The target is PilW, a type IV pilus biogenesis and stability protein from Pseudomonadota: MKTAHLLAALGFAGLLLSGCTTNPSAPGSSGSLDLRPAAERPVVSENQARAKIHTDLGMAYVTAQRVGVALDEVRTALAYDQTYAPAHHLQALVFMALNDPASARGAFARADALAPGDPEINNSYGWFLCVQGEVDEGIRMLEQSARNPYYTTPTRPMTNAGLCRMGQGQLEAAETYFRRAMTLDANNIQAVLNLAAIAYRRNNPEAAHVYLNTVHQKSPPTAESLWLGVRVERARNDKETEASYGSQLKSRFPTSPEYQKLIEGKYE

The starting design is a 77-residue minibinder: MSKLEKLEKEIKKEIEEVKKEARKEPDLRKGIDIIYDYYSYVQKLDFSDPIKALLNKMIIELGKFLIELEEELEKKK

Here is the predicted structure of the unmutated complex.
């Protein structure tokens, strides 16, 4: 199988040509306690295998913003296995996307009950609680997610915890979480961009400038990163770089709310 | 051609190669296992946009093919 050459081009370190690759970080003798994400556990029946496929498809459709199709996949997955925790997790994400927080809460509670300590569920549920204003409980779940030894992306719940604290206006606590996220994954561009935003809000445009350079060296700009760039370079009195960011914002994101703020002169 | 367009072409090519490899298996279950292993591998990749969007398209195509193969297996039972 020659699949590894494409993924090596993506900068991926490993080869997946062997089905005998072991997971040396997994504790092979946890007894009845299983802290692995439920979606990563071996399926135990043909019905669960089908529930998993439909759940995974539904997750991809949510990511593609095809929420109606994702809802159909939820129904199919649950028809195969009503006790498959990742299907209830998907259902919660679908209800969030449909702006139905009451139904999302019920689905998160079912997913959590079926797979206690699941780091994927804890991350999504913790973020949901934060958005609903239950910040302390949301943060506790996000931290539990990040502490799970089998979770391969703990930078995600730390980013969400930073965003949660930033929404409260607690910039110092938010900065701590984003720095943890960056330590966990140096390529977490969202964490670095938020550090730039915090530096700007704390009246340190020189630090914000450095963070933004890192963001734009590693990732194509977004409307958000360009708009922050305009404001940062304005604060630095770098009129040439400010104009460059503004021009990029106009040309690449002309219908964005960020460009609208630039036109209206609403620098904050 | 942009780097993103080149990557998309490589992804489409790799999907077709994996599908062909699975179809060469006379045992339909082994063909399903080939797709499922590759599908599971792609799911573990953690990239931001725009690469995340391309990998998501890949997941959808592989998942739909998995369903197609599972339905063929069920008809043989």
């Amino acid at each position: 199988m020659k699949t590894a050459h494409l993924l090596a081009a993506l900068g991926f370190a490993g080869l997946l040509l062997s089905g005998c690759t072991t997971n040396p970080s997994a504790p092979g003798s946890s007894g009845s306690l299983d802290l692995r994400p439920a979606a990563e556990r071996p399926v135990v029946s043909e019905n669960q295998a089908r529930a998993k496929i439909h759940t995974d498809l539904g997750m991809a459709y949510v990511t593609a913003q095809r929420v109606g199709v994702a809802l159909d996949e939820v129904r199919t997955a649950l028809a195969y296995d009503q006790t498959y925790a990742p299907a209830h997790h998907l259902q919660a994400l679908v209800f969030m996307a449909l702006n139905d927080p009451a139904s999302a809460r019920g689905a998160f509670a079912r997913a959590d009950a079926l797979a206690p300590g699941d780091p994927e569920i804890n991350n999504s549920y913790g973020w949901f609680l934060c958005v609903q204003g239950e910040v302390d409980e949301g943060i506790r779940m996000l931290e539990q997610s990040a502490r799970n030894p089998y979770y391969t992306t703990p930078t995600r719940p730390m980013t969400n915890a930073g965003l949660c604290r930033m929404g409260q206006g607690q910039l110092e606590a938010a900065e701590t979480y984003f720095r943890r996220a960056m330590t966990l994954d140096a390529n977490n561009i969202q964490a670095v961009l938020n550090l730039a935003a915090i530096a700007y809000r704390r009246n340190n445009p020189e630090a914000a400038h450095v963070y933004l350079n890192t963001v734009h060296q590693k990732s194509p700009p977004t409307a958000e990163s360009l708009w922050l760039g305009v404001r940062v370079e304005r604060a630095r009195n770098d009129k040439e770089t400010e104009a460059s960011y503004g021009s990029q914002l106009k040309s690449r994101f002309p219908t964005s709310p960020e460009y609208q703020k630039l036109i209206e002169g609403k620098y904050e | 051609m942009s780097k993103l367009e080149k990557l998309e072409k490589e992804i489409k090519k790799e999907i077709e190669e994996v599908k062909k490899e699975a179809r060469k298996e006379p045992d339909l279950r082994k063909g399903i296992d080939i797709i499922y292993d590759y599908y599971s591998y792609v799911q573990k990749l953690d990239f931001s946009d725009p690469i995340k969007a391309l990998l998501n398209k890949m997941i959808i195509e592989l998942g739909k093919f998995l369903i197609e193969l599972e339905e063929e297996l069920e008809k043989k039972k």

The site is mainly a helical face of the target, with hydrophobic Ile53, Leu57, Ala60 and Tyr61 beside charged Glu46, Arg50, Lys52 and Asp56. The binder's second and third helices lie against it, while its first helix meets the target's N-terminal segment around Leu6 and Leu10. All structures and binding effects here are computed, not measured. The parent is the best design so far, and residues are the binder's unless assigned to the target.

## Round 1

Glu14 rests against target Leu6, while binder Lys52 has no steady contact. Is E14F+K52L predicted to be favourable or unfavourable for binding?

Strongly unfavourable. No reliable pose emerges. Replacing two charges with hydrophobic groups may disturb the binder's surface, but either change could be responsible.

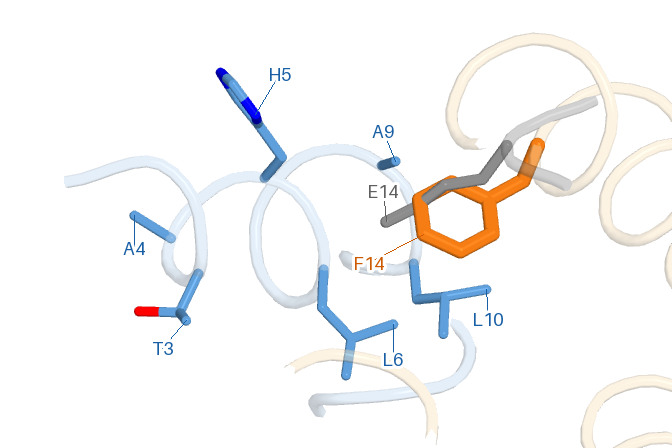
E14F near target Leu6 and Leu10, with the old side chain gray, the new one orange and target residues blue. Only one of the repeated predictions is pictured each time, with dashes for its possible hydrogen bonds; the description keeps to bonds found in a majority of the models.

## Round 2

Binder Lys52 makes no lasting contact, and Ile59 lies against target Ala60. Is K52R+I59Y likely to make the binder stickier?

No, likely far less sticky, and its placement becomes uncertain. Arginine keeps the charge, so the likelier culprit is a tyrosine too bulky to fit beside Ala60.

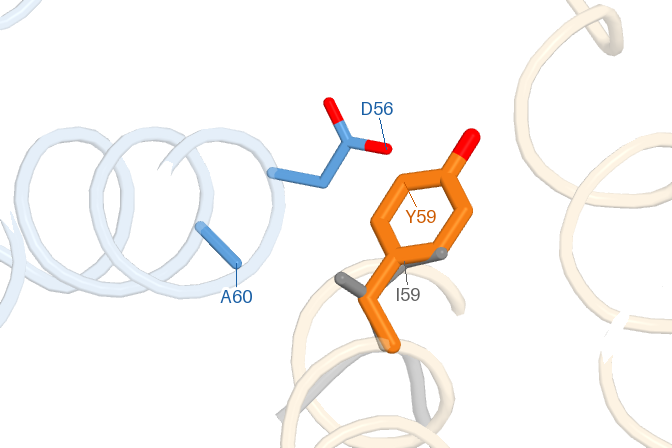
I59Y beside target Asp56 and Ala60.

## Round 3

Tyr38 grazes target Thr3 and Leu6, and Tyr39 leans on target Asp56. Would Y38Q+Y39H be expected to raise or lower binding?

Lower it sharply, most likely. The complex has no dependable arrangement. Smaller, more polar side chains may take away packing at the interface or within the binder.

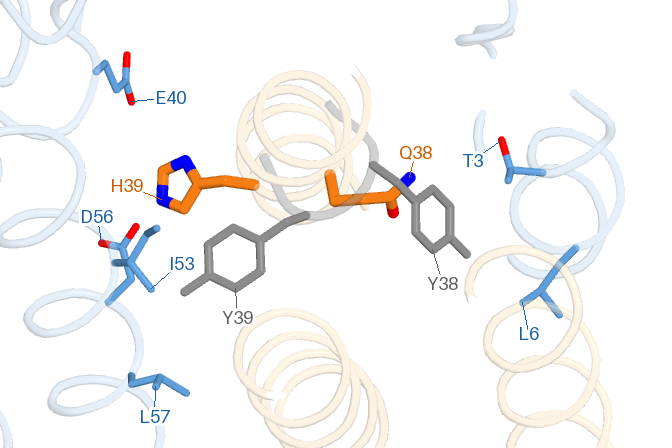
Y38Q+Y39H with target Thr3, Leu6 and Asp56.

## Round 4

Neither Ser40 nor Lys57 touches the target steadily. In which direction does S40N+K57E move predicted binding?

Upward, and this variant becomes the parent. Asn40 brushes target Lys52, and Glu57 brushes target Ala64. Such faint contacts explain little, though the charge reversal may suit nearby target Arg66.

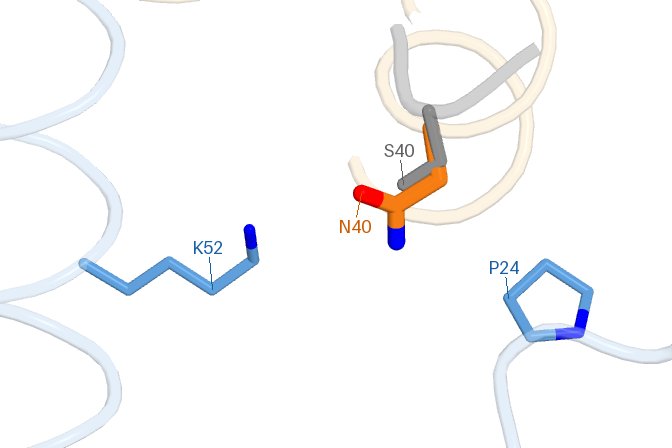
S40N near target Pro24 and Lys52.

## Round 5

Gln43 sits against target Asp56 and hydrogen-bonds to it, while Lys64 skims target Leu57 and Tyr61. Would Q43F+K64P be a step backward?

Yes, predicted binding worsens greatly, with no trustworthy pose. Phenylalanine cannot make that hydrogen bond, and proline probably disrupts the third helix.

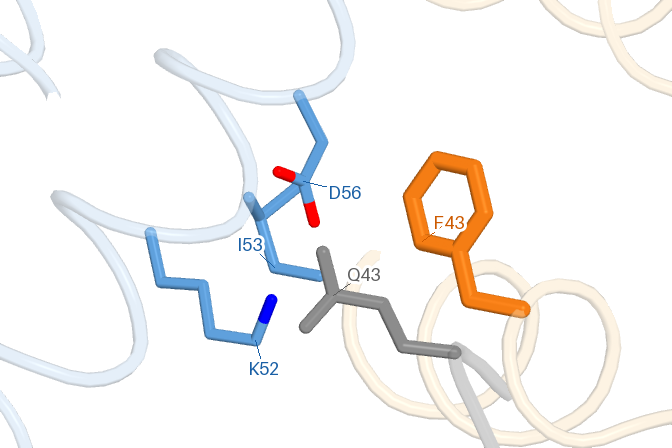
Q43F with target Lys52, Ile53 and Asp56.

## Round 6

Asn56 contacts target Ala60 and Thr63 and hydrogen-bonds to the Ala60 backbone. Gly63 only just reaches target Ile53 and Leu57. Is N56T+G63L a predicted gain in affinity?

Yes, a large one, and both changes are carried forward. Thr56 keeps both neighbours without the hydrogen bond, and Leu63 settles against target Asp56 and Leu57. The binder shifts, separating Gln43 from target Asp56 and loosening Tyr36 from target Lys52. Leucine plausibly fills space that glycine leaves empty and steadies the helix, though the two changes share the credit.

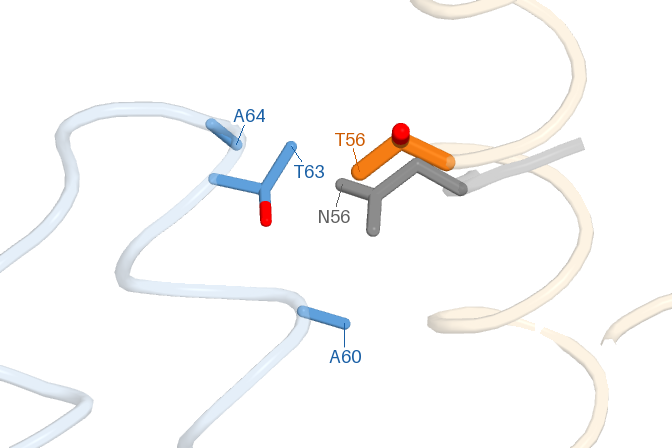
N56T beside target Ala60, Thr63 and Ala64.

## Round 7

Pro50 has no steady contact, and Ile67 nestles against target Ile53 and His54. Does the prediction find P50N+I67V favourable or unfavourable?

Very unfavourable. In a shifted pose, Asn50 stays clear of the target, Val67 keeps only target Ile53, and Glu74 gains packing against target Arg50. Losing proline may loosen the start of the third helix, but the pair leaves the cause open.

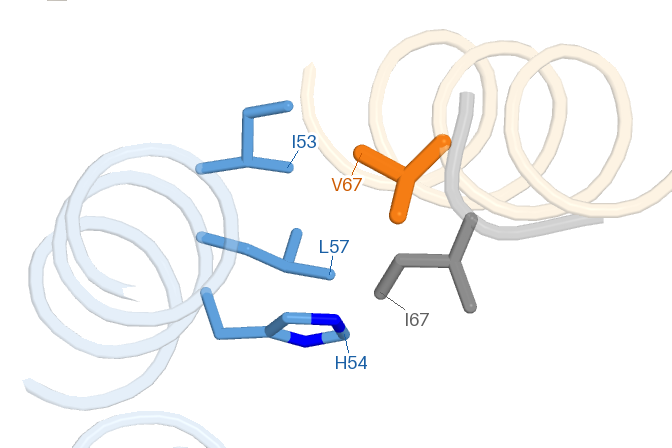
I67V with target Ile53, His54 and Leu57.

## Round 8

Glu14 now both touches target Leu6 and hydrogen-bonds to its backbone, while Leu63 covers target Asp56 and Leu57. Should E14Q+L63G make the binder stickier?

No, it is expected to be much less sticky. The binder moves, leaving Gln14 grazing target Ala4 and Gly63 hardly reaching target Ile53 and Leu57. The loss fits a need for leucine's bulk, although the hydrogen bond disappears too.

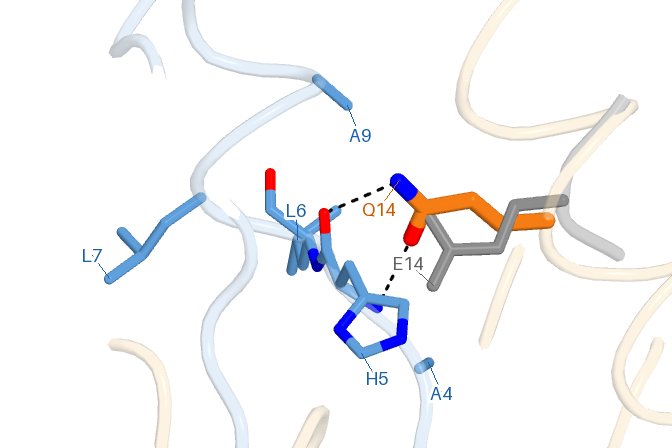
E14Q near target Ala4 and Leu6.

## Round 9

Glu21 and Tyr38 have no lasting target contacts in this parent. Would E21L+Y38N be expected to raise or lower binding?

Lower it a great deal, most likely. The pose changes, with Leu21 still unengaged and Asn38 brushing target Ala9 and Leu10. These contacts do not explain the drop; Tyr38 may support the binder's own fold.

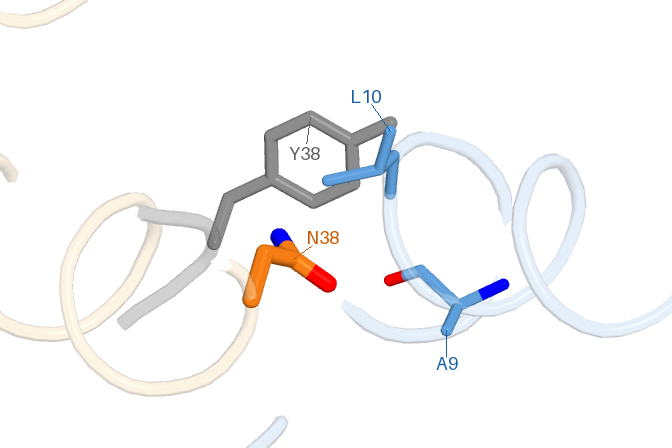
Y38N near target Ala9 and Leu10.

## Round 10

Lys64 lies along target Leu57, and Leu66 meets target Ile53. Which way does modelled binding go with K64P+L66D?

Steeply downward, and no convincing complex forms. Proline again threatens the helix, while aspartate puts a charge where a hydrophobic partner seems needed.

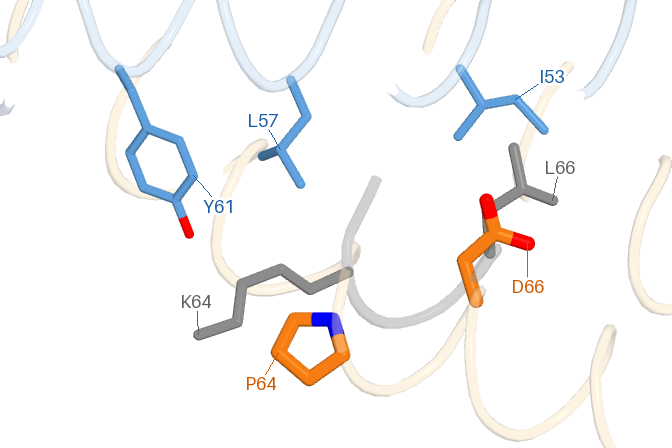
K64P+L66D with target Ile53, Leu57 and Tyr61.

## Round 11

Glu14 holds target Leu6 through packing and a backbone hydrogen bond, and Leu63 sits on target Asp56 and Leu57. Would E14H+L63V set the binder back?

Yes, predicted binding is far weaker and the pose is unresolved. Valine is shorter than leucine and less suited to helices, and histidine may not replace glutamate's hydrogen bond.

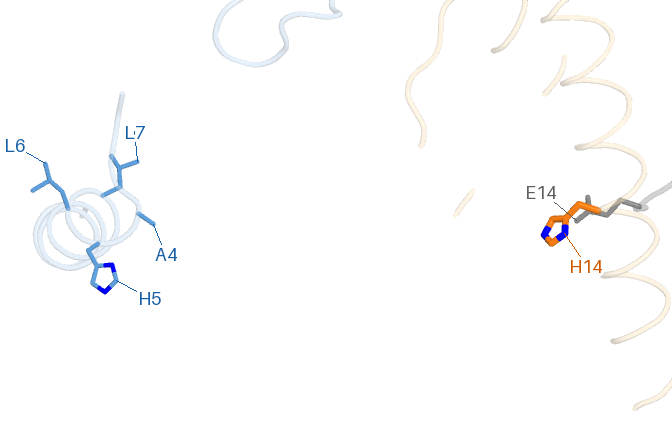
E14H near target His5, Leu6 and Leu7.

## Round 12

Glu14 has the same hold on target Leu6, and Thr56 fits against target Ala60 and Thr63. Does E14N+T56L gain affinity in the model?

No, computed affinity falls sharply. Asn14 moves its packing and backbone hydrogen bond to target Ala9, while Leu56 loses steady contact. The shifted binder also brings Val18, Ile34 and Tyr41 onto target Leu6, Thr3 and Cys20 respectively, apparently without compensating. Leucine may be too large or too nonpolar for position 56.

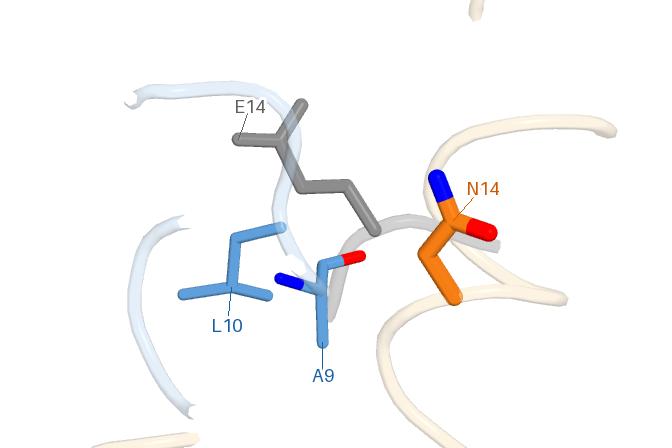
E14N beside target Ala9 and Leu10.

## Round 13

Glu10 has no steady partner, and Leu45 lightly touches target Leu7. Is E10W+L45M expected to be favourable or unfavourable?

Unfavourable. As the pose shifts, Trp10 meets target Ala9 and Val18 meets target Leu6, but Met45 makes no lasting contact. Extra packing on this N-terminal segment seems to be worth little.

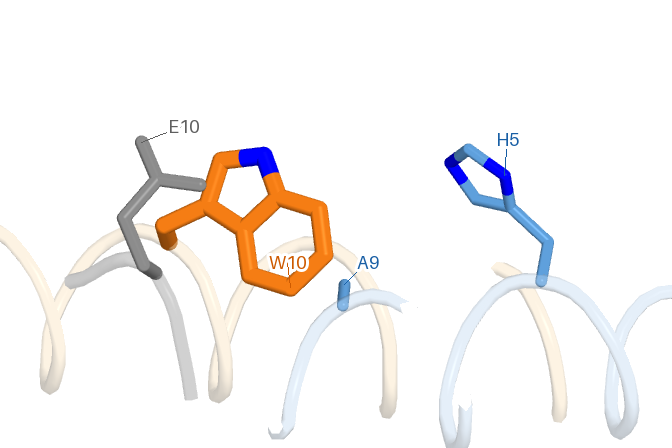
E10W near target His5 and Ala9.

## Round 14

Neither Leu7 nor Glu10 contacts the target consistently. Is L7P+E10Y likely to make the binder stickier?

No, likely less sticky. Neither new residue engages the target, although a shift brings Tyr38 onto target Phe12. Proline may destabilize the first helix.

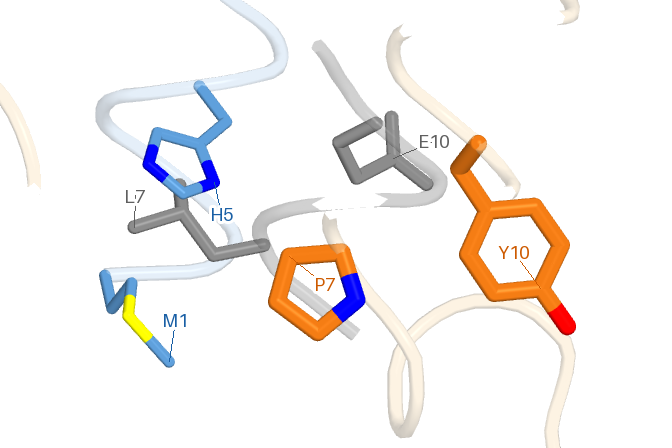
L7P+E10Y with target Met1 and His5.

## Round 15

Glu25, in a loop, and Tyr38 both lack steady target contacts. Would E25D+Y38K be expected to raise or lower binding?

Lower it greatly, most likely, and no credible pose remains. The glutamate-to-aspartate change is mild, so suspicion again falls on losing the ring of Tyr38.

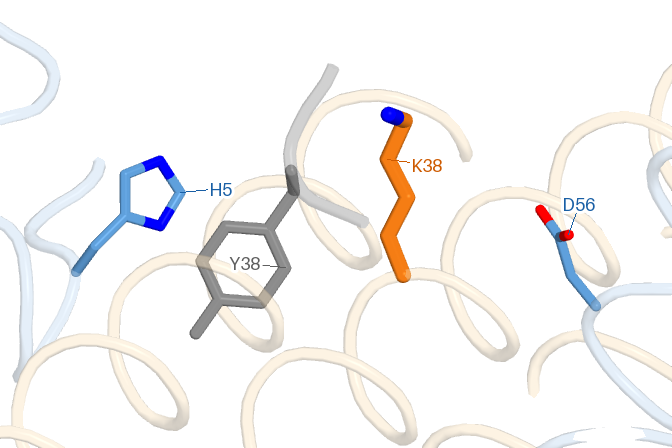
Y38K with target His5 and Asp56.

## Round 16

Tyr36 only skims target Lys52, while Ile67 contacts target Ile53 and His54. In which direction does Y36W+I67V take predicted binding?

Upward, so both changes are kept. In an adjusted pose, Trp36 lies against target Lys52 and Ile53, and Val67 retains target His54. The larger ring probably covers more nonpolar surface. I67V also appears in round 7's losing pair, so its effect may depend on its partner, and its own contribution is unknown.

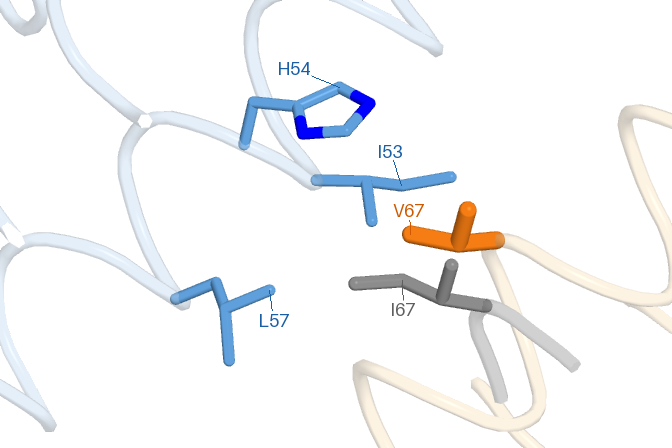
I67V beside target Ile53, His54 and Leu57.

The round 16 variant is the best overall. It carries Y36W+S40N+N56T+K57E+G63L+I67V, has a confidently modelled interface and is predicted to bind far better than the start.

Its sequence is: MSKLEKLEKEIKKEIEEVKKEARKEPDLRKGIDIIWDYYNYVQKLDFSDPIKALLTEMIIELLKFLVELEEELEKKK

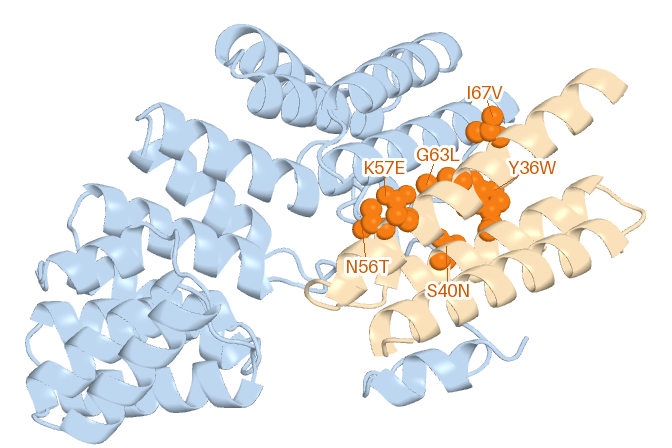
The final complex, with the target pale blue, the binder pale orange and side chains that differ from the start as orange spheres.

The predictions favour a hydrophobic centre over the target's helical face. Trp36 and Leu66 cover target Ile53, and Val67 meets target His54. Ile60, Leu63 and Lys64 gather around target Leu57, with Ile60 also reaching target Ala60 and Tyr61. Position 36 appears to suit a large aromatic, 63 a leucine rather than glycine or valine, and 56 a compact polar residue beside target Thr63.

Around that centre, the modelled interface uses complementary polar groups. Tyr39 hydrogen-bonds to target Asp56. Salt bridges join Glu70 and Glu74 to target Arg50, Glu57 to target Arg66, and Arg29 and Lys77 to target Glu46, although Glu74 and Lys77 each also sit near a like charge. Leu7, Tyr41, Leu45 and Phe47 add hydrophobic cover for the target's N-terminal segment.

The predictions argue against new prolines in helices, a charge at position 66, a bulky ring at 59, and replacing Glu14, Tyr38 or Glu10. Every change is tested in a pair, so these preferences for individual positions remain inferences.